# Tuning a minibinder against a bacterial MPN domain

The target is a bacterial MPN domain-containing protein, possibly just one domain of it. Its site combines two helices bearing hydrophobic and charged side chains with an exposed strand.

Target sequence: MKKEVVKFIRLKQERIKIEGWEQLSASAISTPYDTVNLVEPFLKEADREMMLVIGLDTKNKPTVISIVAMGTLNQSTVSTREVFKPLLLSNSIRFIVVHNHPSGNTNPSKNDLKFTHKLKKAGDMMEIYLLDSIIYGDSIRSLLANDWGGIDIDKI

Starting 75-residue minibinder: MTKEEIIEFARELIAIVEGLMYGVEHGEMVRRPNAFDLRTGKVASDDTPERAKDLYKRLKRAYKRLKRLLKEAES

Modelled complex:
Amino acid sequence: MKKEVVKFIRLKQERIKIEGWEQLSASAISTPYDTVNLVEPFLKEADREMMLVIGLDTKNKPTVISIVAMGTLNQSTVSTREVFKPLLLSNSIRFIVVHNHPSGNTNPSKNDLKFTHKLKKAGDMMEIYLLDSIIYGDSIRSLLANDWGGIDIDKI
Amino acid sequence: MTKEEIIEFARELIAIVEGLMYGVEHGEMVRRPNAFDLRTGKVASDDTPERAKDLYKRLKRAYKRLKRLLKEAES
């Protein structure tokens, strides 16, 4: 009998103490490291893949952080509804997605590239623009930021 | 993107926007239990008439744009 992956999501209130949160969450995002500094407390020690969306205002200040997927990440599990609903509700005009690889390896998989491309295209159509897709592991990998070794996702 | 891929994405996004508009029109609370609104320090929601009105305006604009893109791709 084959093992099946069952996606299960539930609400859990969790209190996380984050030093410097008021300053960190009010600061504009200008590099991938700014994003990771903001969201690392939520991704650190995660035992499975999960994806966060971070909404941004006109000054690139964070507006919302939302968990949008957990478990194996691919085009079908990364839902445009779960990504764009929080962005619309927070009046965001740009966004960044971050997901972890529990293995620590930050090389993008085919699935990582596919859902990044899907979200970029959906963002272009919604006029809420994807600035970066970041992989968190033993280090960080920025997929889209030009100054950080980003790729042209439209050509893949 | 192919013409067919554009049509498929536009239809998917329209369905999302329509569902959200329906909820607002019928007074349904929109709750994002895994979202934290950094501007208010609260769980993000459309929990006031003003927020619901602003959301609806944005949804309607997106809807009109997506319908236009779909029509252009289908012609």

The binder lays its two helices around target Met125 and Met126, while the segment between them crosses target Lys85 and Leu89 and pairs with the strand at Ile65 and Ile67. All structures and binding changes here are computed, not measured. Each step mutates the running best and is compared with it.

## The helical face and connecting loop

In step 1, with p.Leu13Asn and p.Asn34Phe, predicted binding weakens. Binder Leu13, in the first helix, lies against target Ala122, Met125 and Met126, while loop residue Asn34 hydrogen-bonds through its backbone to target Ser66 and Ile67. The variant cannot be placed reliably. A polar amide in the hydrophobic patch or a ring beside the strand could each be responsible.

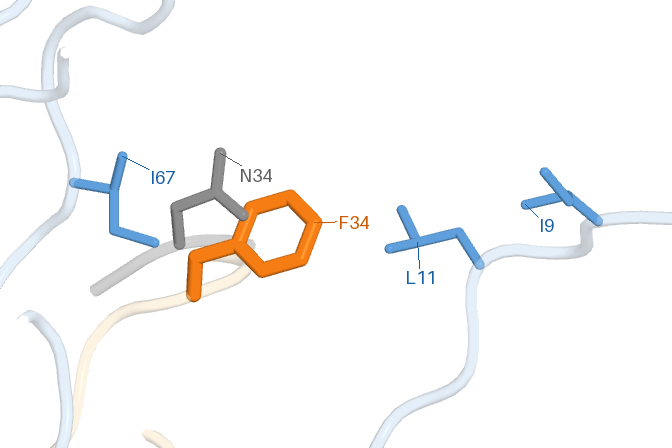
Binder p.Asn34Phe near target Ile9, Leu11 and Ile67, with the old side chain gray, the new one orange and target residues blue. Each close-up shows one of several predicted models, with close polar atoms joined by dashes; the discussion ignores those that don't recur across predictions.

The step 2 variant, p.Leu20Phe with p.Leu66Tyr, is predicted to bind the target worse. Binder Leu20 rests on target Lys85, and Leu66, in the second helix, on target Met125 and Met126. The rings may be too bulky, but without a dependable pose that remains a guess.

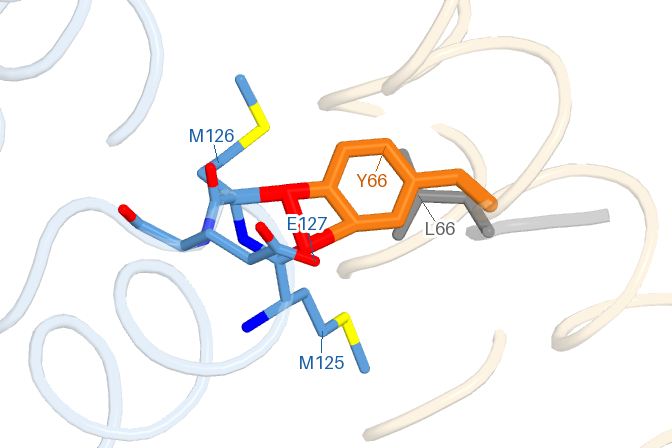
Binder p.Leu66Tyr beside target Met125, Met126 and Glu127.

In step 3, the predicted effect of p.Val30Leu and p.Asp54Arg on binding is positive. Binder Leu30 keeps valine's contact with target Leu89, and Arg54, in the second helix, reaches target Asn91, where aspartate had no lasting partner. Binder Arg32 and Arg39 gain salt bridges to target Glu82 and Asp57, respectively, though binder Glu12's hydrogen bond to target Thr80 is among the losses. Neither mutation can be credited alone, and both carry forward.

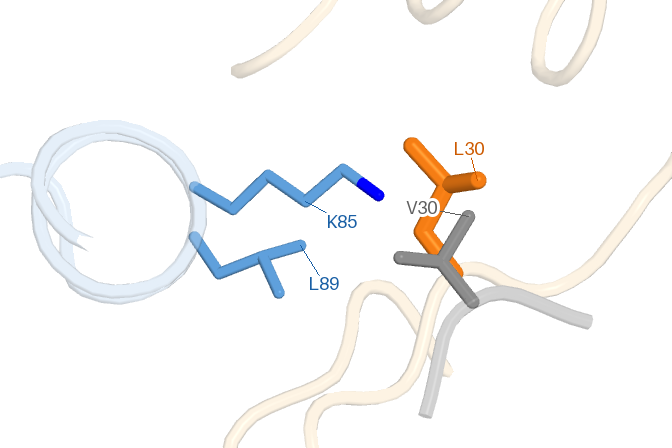
Binder p.Val30Leu beside target Lys85 and Leu89.

With p.Arg39Lys and p.Arg61Val in step 4, what happens to modelled binding is that it drops sharply. Binder loop residue Arg39 forms a salt bridge with target Asp57, while Arg61, in the second helix, only grazes target Glu127. No trustworthy pose emerges. Lysine's shorter reach or the charge lost at position 61 might matter.

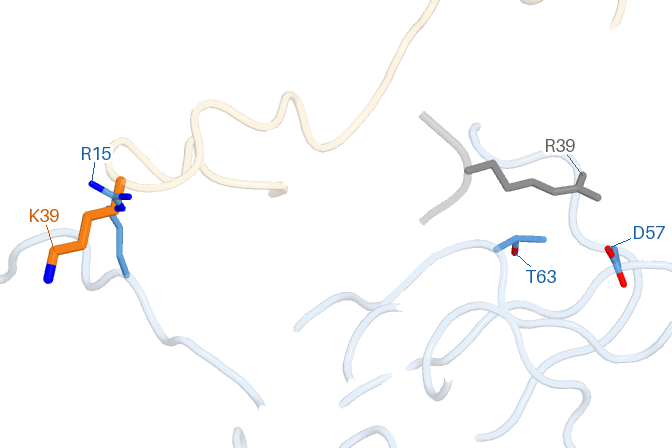
Binder p.Arg39Lys, overlaid on the earlier design's pose, with target Arg15, Asp57 and Thr63.

## The first helix and its neighbours

Next to the running best, the step 5 variant, p.Phe9Leu with p.Arg54Glu, is predicted to bind far better. Binder Leu9 keeps phenylalanine's contacts with target Lys118, Lys121 and Met125 and adds Ala122, while Glu54 hydrogen-bonds to target Asn91, which arginine only leaned on. Binder Glu12 regains its bond to target Thr80 and forms a salt bridge with Lys118. The smaller leucine may let the helix seat more closely, though the two contributions cannot be separated. Both mutations are kept.

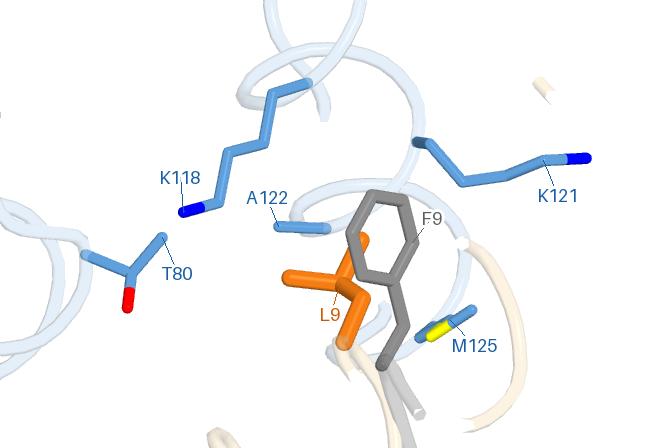
Binder p.Phe9Leu among target Thr80, Lys118, Lys121, Ala122 and Met125.

With p.Val17Trp in step 6, predicted binding weakens greatly. Binder Val17 touches target Met126, but tryptophan finds no stable contact and the pose shifts. Despite new contacts elsewhere, binder Glu12 and Arg32 lose their salt bridges. The indole probably cannot fit where valine sits.

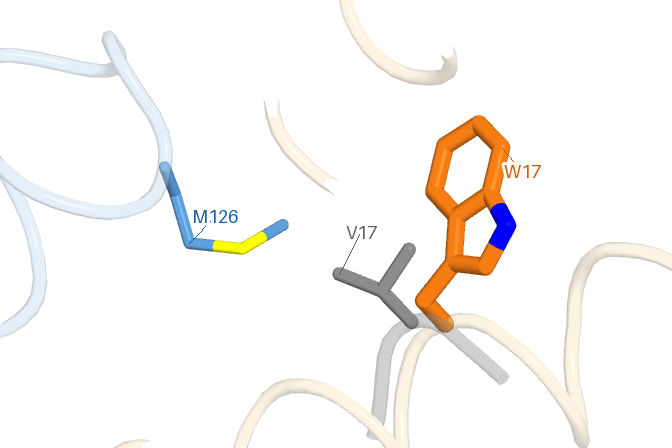
Binder p.Val17Trp beside target Met126.

## From the loop to the methionine patch

The p.Ala44Leu variant of step 7 is expected to bind about as well. In the binder's loop, Ala44 touches target Leu89, and leucine adds Pro86 and Ser90. The wider contact brings no evident advantage, so alanine stays.

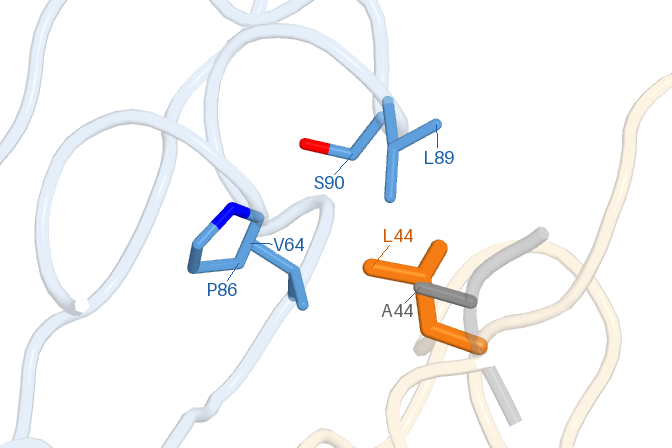
Binder p.Ala44Leu near target Val64, Pro86, Leu89 and Ser90.

In step 8, the computed effect of p.Ala44Tyr and p.Arg65Tyr on binding is strongly negative. Binder Arg65, in the second helix, hydrogen-bonds to the backbone of target Asp124 and Met125 and forms a salt bridge with Glu127. Tyrosine there merely touches Met125. Binder Tyr44 trades target Leu89 for Ser90, and binder Asn34 loses its backbone pairing with target Ile67. Losing arginine's polar network is a plausible cause, though it is not isolated.

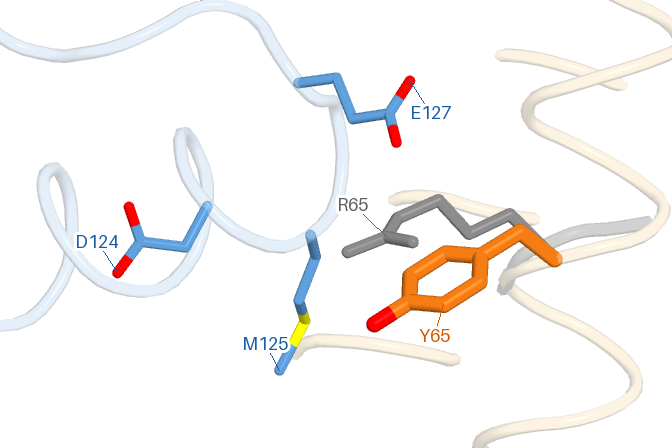
Binder p.Arg65Tyr beside target Asp124, Met125 and Glu127.

What happens to predicted binding with p.Leu13Tyr, in step 9, is that it falls steeply. Binder Leu13 nestles against target Ala122, Met125 and Met126, whereas the variant has no reliable placement. A large ring tipped with a hydroxyl seems ill suited to that hydrophobic surface.

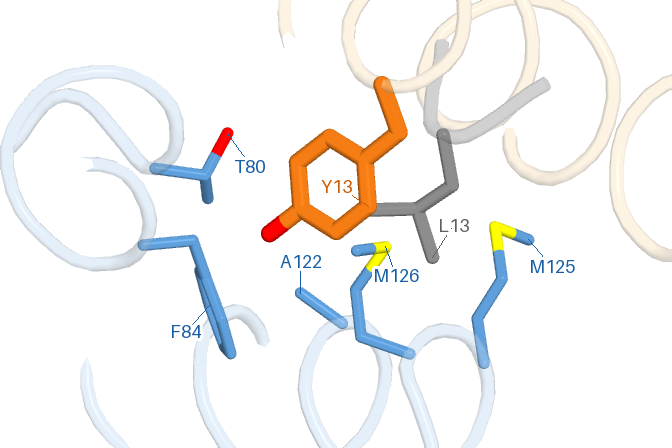
Binder p.Leu13Tyr among target Thr80, Phe84, Ala122, Met125 and Met126.

Next to the running best, step 10's p.Leu30Met variant is modelled to bind equally well. Binder Leu30 by now only brushes target Leu89, and methionine makes no persistent contact. This loop position looks peripheral, and leucine remains.

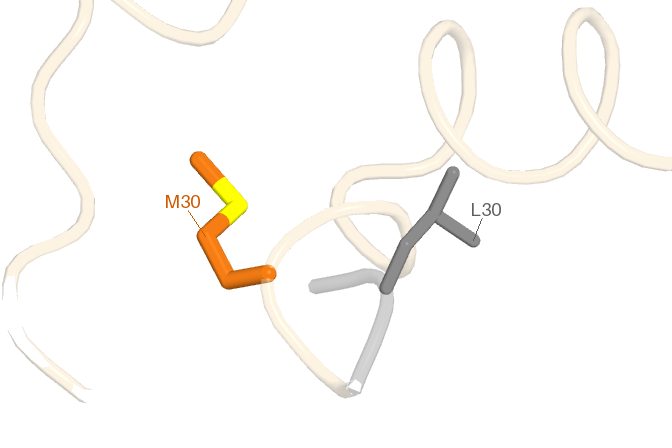
Binder p.Leu30Met, with the old binder overlaid on the new pose and no target residue close enough to draw.

With p.Leu9Glu and p.Arg65Glu in step 11, predicted binding weakens severely. Binder Glu9 retains target Lys118 and Met125 but loses Lys121 and Ala122. Binder Glu65 gives up arginine's hydrogen bonds and salt bridge, setting a negative charge beside target Glu127. Poorer hydrophobic packing and repulsion could both contribute.

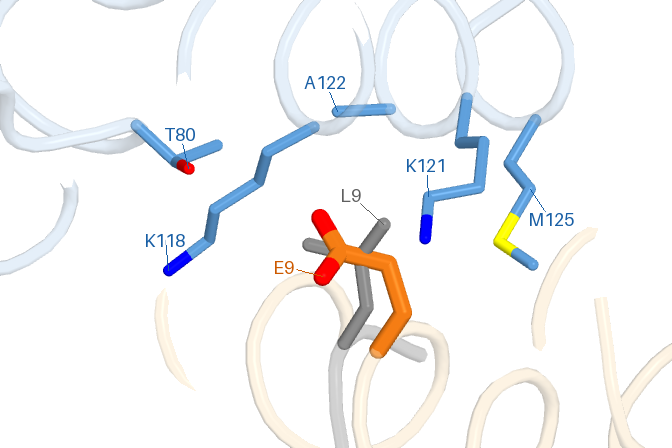
Binder p.Leu9Glu among target Thr80, Lys118, Lys121, Ala122 and Met125.

The step 12 variant, p.Leu9Tyr with p.Asn34His, is predicted to bind much worse. Like the earlier phenylalanine, binder Tyr9 contacts target Lys118, Lys121 and Met125 but misses Ala122. Binder His34 loses asparagine's hydrogen bonds to target Ser66 and Ile67, and neighbouring binder Ala35 leaves Ser66. Either mutation could be costly. Notice that even backbone bonds can vanish when only side chains change.

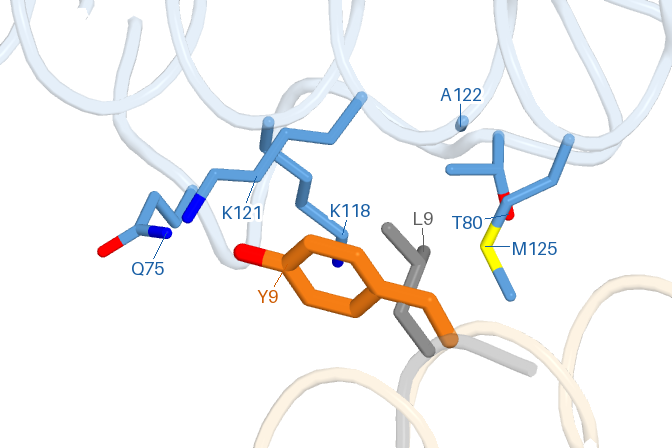
Binder p.Leu9Tyr among target Gln75, Thr80, Lys118, Lys121, Ala122 and Met125.

## The helix flanks and the strand edge

In step 13, the modelled effect of p.Ile16Leu and p.Leu69Ile on binding is neutral. In the binder's first helix, Leu16 keeps target Arg81 and exchanges Thr80 for Lys85. In the second, Ile69 touches target Met125 as leucine did. These swaps preserve size and hydrophobicity, which may explain the tolerance. Neither is kept.

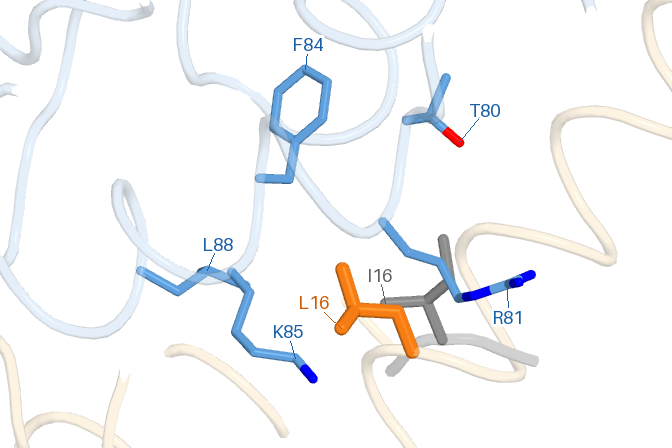
Binder p.Ile16Leu near target Thr80, Arg81, Phe84, Lys85 and Leu88.

What happens with p.Leu59Met in step 14 is that predicted binding stays put. Binder Leu59, in the second helix, sits on target Leu88, whereas methionine just skims Leu89. Binder Leu55 and Arg58 also leave target Leu88, but binder Leu20 picks it up, perhaps compensating. The running best is unchanged.

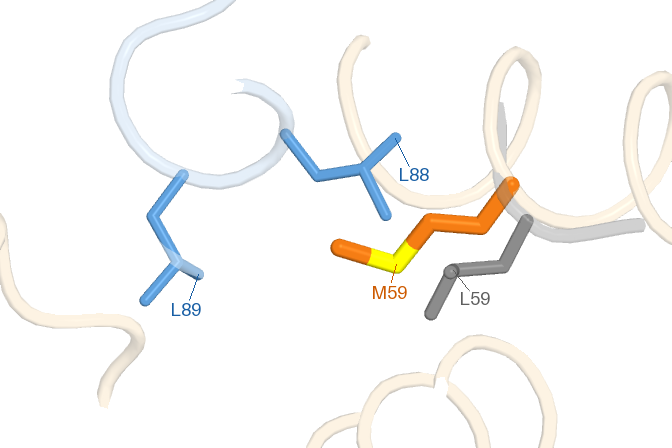
Binder p.Leu59Met beside target Leu88 and Leu89.

Next to the running best, the step 15 variant, p.Leu38Tyr with p.Leu66Met, is expected to bind far worse. Binder loop residue Leu38 fits against target Trp21 and Pro62 through Ile65, pairing backbone to backbone with Thr63. Tyrosine keeps the other contacts but loses Thr63 altogether. Binder Met66 still touches target Met125 and Met126, so suspicion falls more on position 38, without proof.

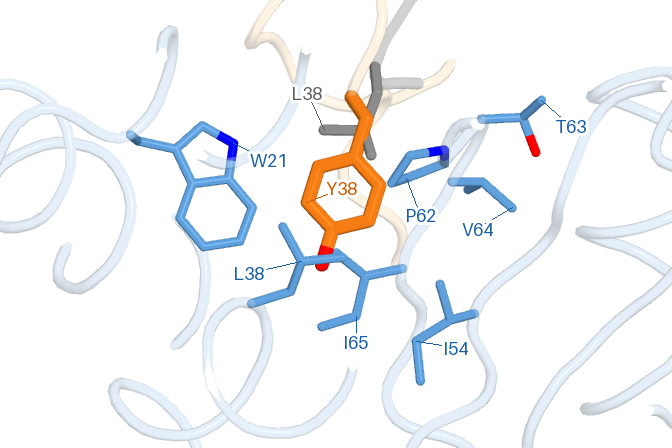
Binder p.Leu38Tyr among the target's Trp21, Leu38, Ile54, Pro62, Thr63, Val64 and Ile65.

## Along the target helix from Thr80 to Leu89

With p.Arg32Ala in step 16, predicted binding improves. Binder loop residue Arg32 forms a salt bridge with target Glu82 and touches Lys85 and Leu89, but its charge sits close to that of Lys85. Alanine instead contacts target Pro86, as binder Ala35 now does, and the backbone of binder Arg31 hydrogen-bonds to target Lys85. Shedding bulk and repulsion apparently lets the loop settle, outweighing the lost salt bridge and binder Asn34's lost bond to target Ser66. The mutation carries forward.

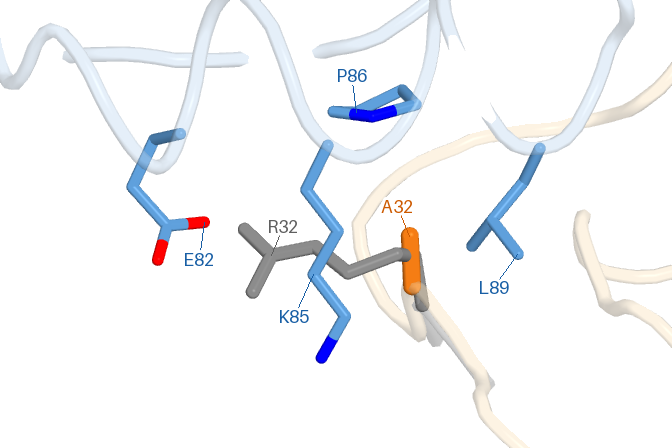
Binder p.Arg32Ala near target Glu82, Lys85, Pro86 and Leu89.

The p.Leu13Phe variant of step 17 is predicted to bind worse. Binder Phe13 keeps leucine's contacts with target Thr80, Ala122 and Met126 but exchanges Met125 for Phe84. Binder Glu12 loses its salt bridge to target Lys118, and binder Ile16 leaves target Thr80. Even without a hydroxyl, a ring here seems to unsettle its neighbours, and leucine stays.

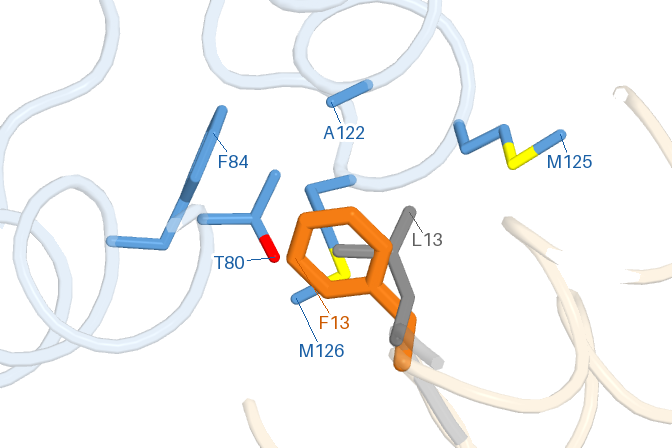
Binder p.Leu13Phe among target Thr80, Phe84, Ala122, Met125 and Met126.

## The whole interface

The overall best is the step 16 design, predicted to bind far better than the start. Relative to that sequence, it carries p.Phe9Leu, p.Val30Leu, p.Arg32Ala and p.Asp54Glu.

Final sequence: MTKEEIIELARELIAIVEGLMYGVEHGEMLRAPNAFDLRTGKVASDDTPERAKELYKRLKRAYKRLKRLLKEAES

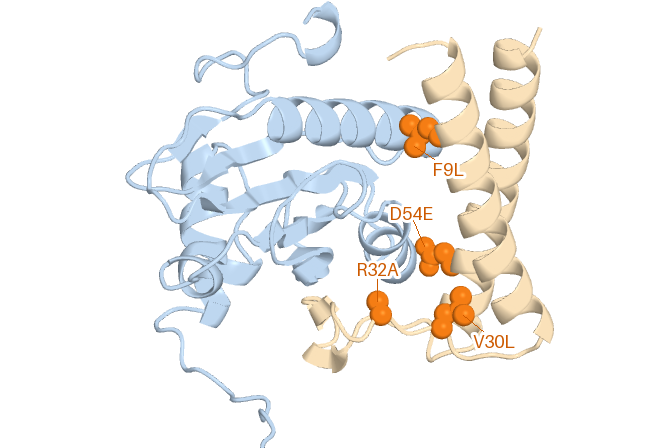
The final complex, with the target pale blue, the binder pale orange and side chains that differ from the start as orange spheres.

The predictions favor modest aliphatic side chains over target Ala122, Met125 and Met126, supplied by binder Leu9, Leu13, Val17 and Leu66. Single mutations argue against aromatics at positions 13 and 17. The case against rings at 9 and 66, or polar residues at 9 and 13, rests largely on paired mutations.

Around that patch, they favor complementary polar groups: binder Glu12 facing target Thr80 and Lys118, binder Glu54 facing target Asn91, and binder Arg65 facing target Glu127 and the nearby backbone. Binder Arg39 and Arg61 also look worth keeping, although none of these polar positions is tested alone.

Along the target strand, the favored arrangement preserves backbone pairing through binder Asn34, Phe36 and Leu38, avoiding rings at 34 and 38. Near target Lys85 and Pro86, it puts a small, uncharged residue at binder position 32. Binder positions 16, 30, 44, 59 and 69 tolerate the nonaromatic hydrophobic swaps tried. Overall, the predictions favor a close fit with intact backbone pairing, without added aromatic bulk or like charges facing each other.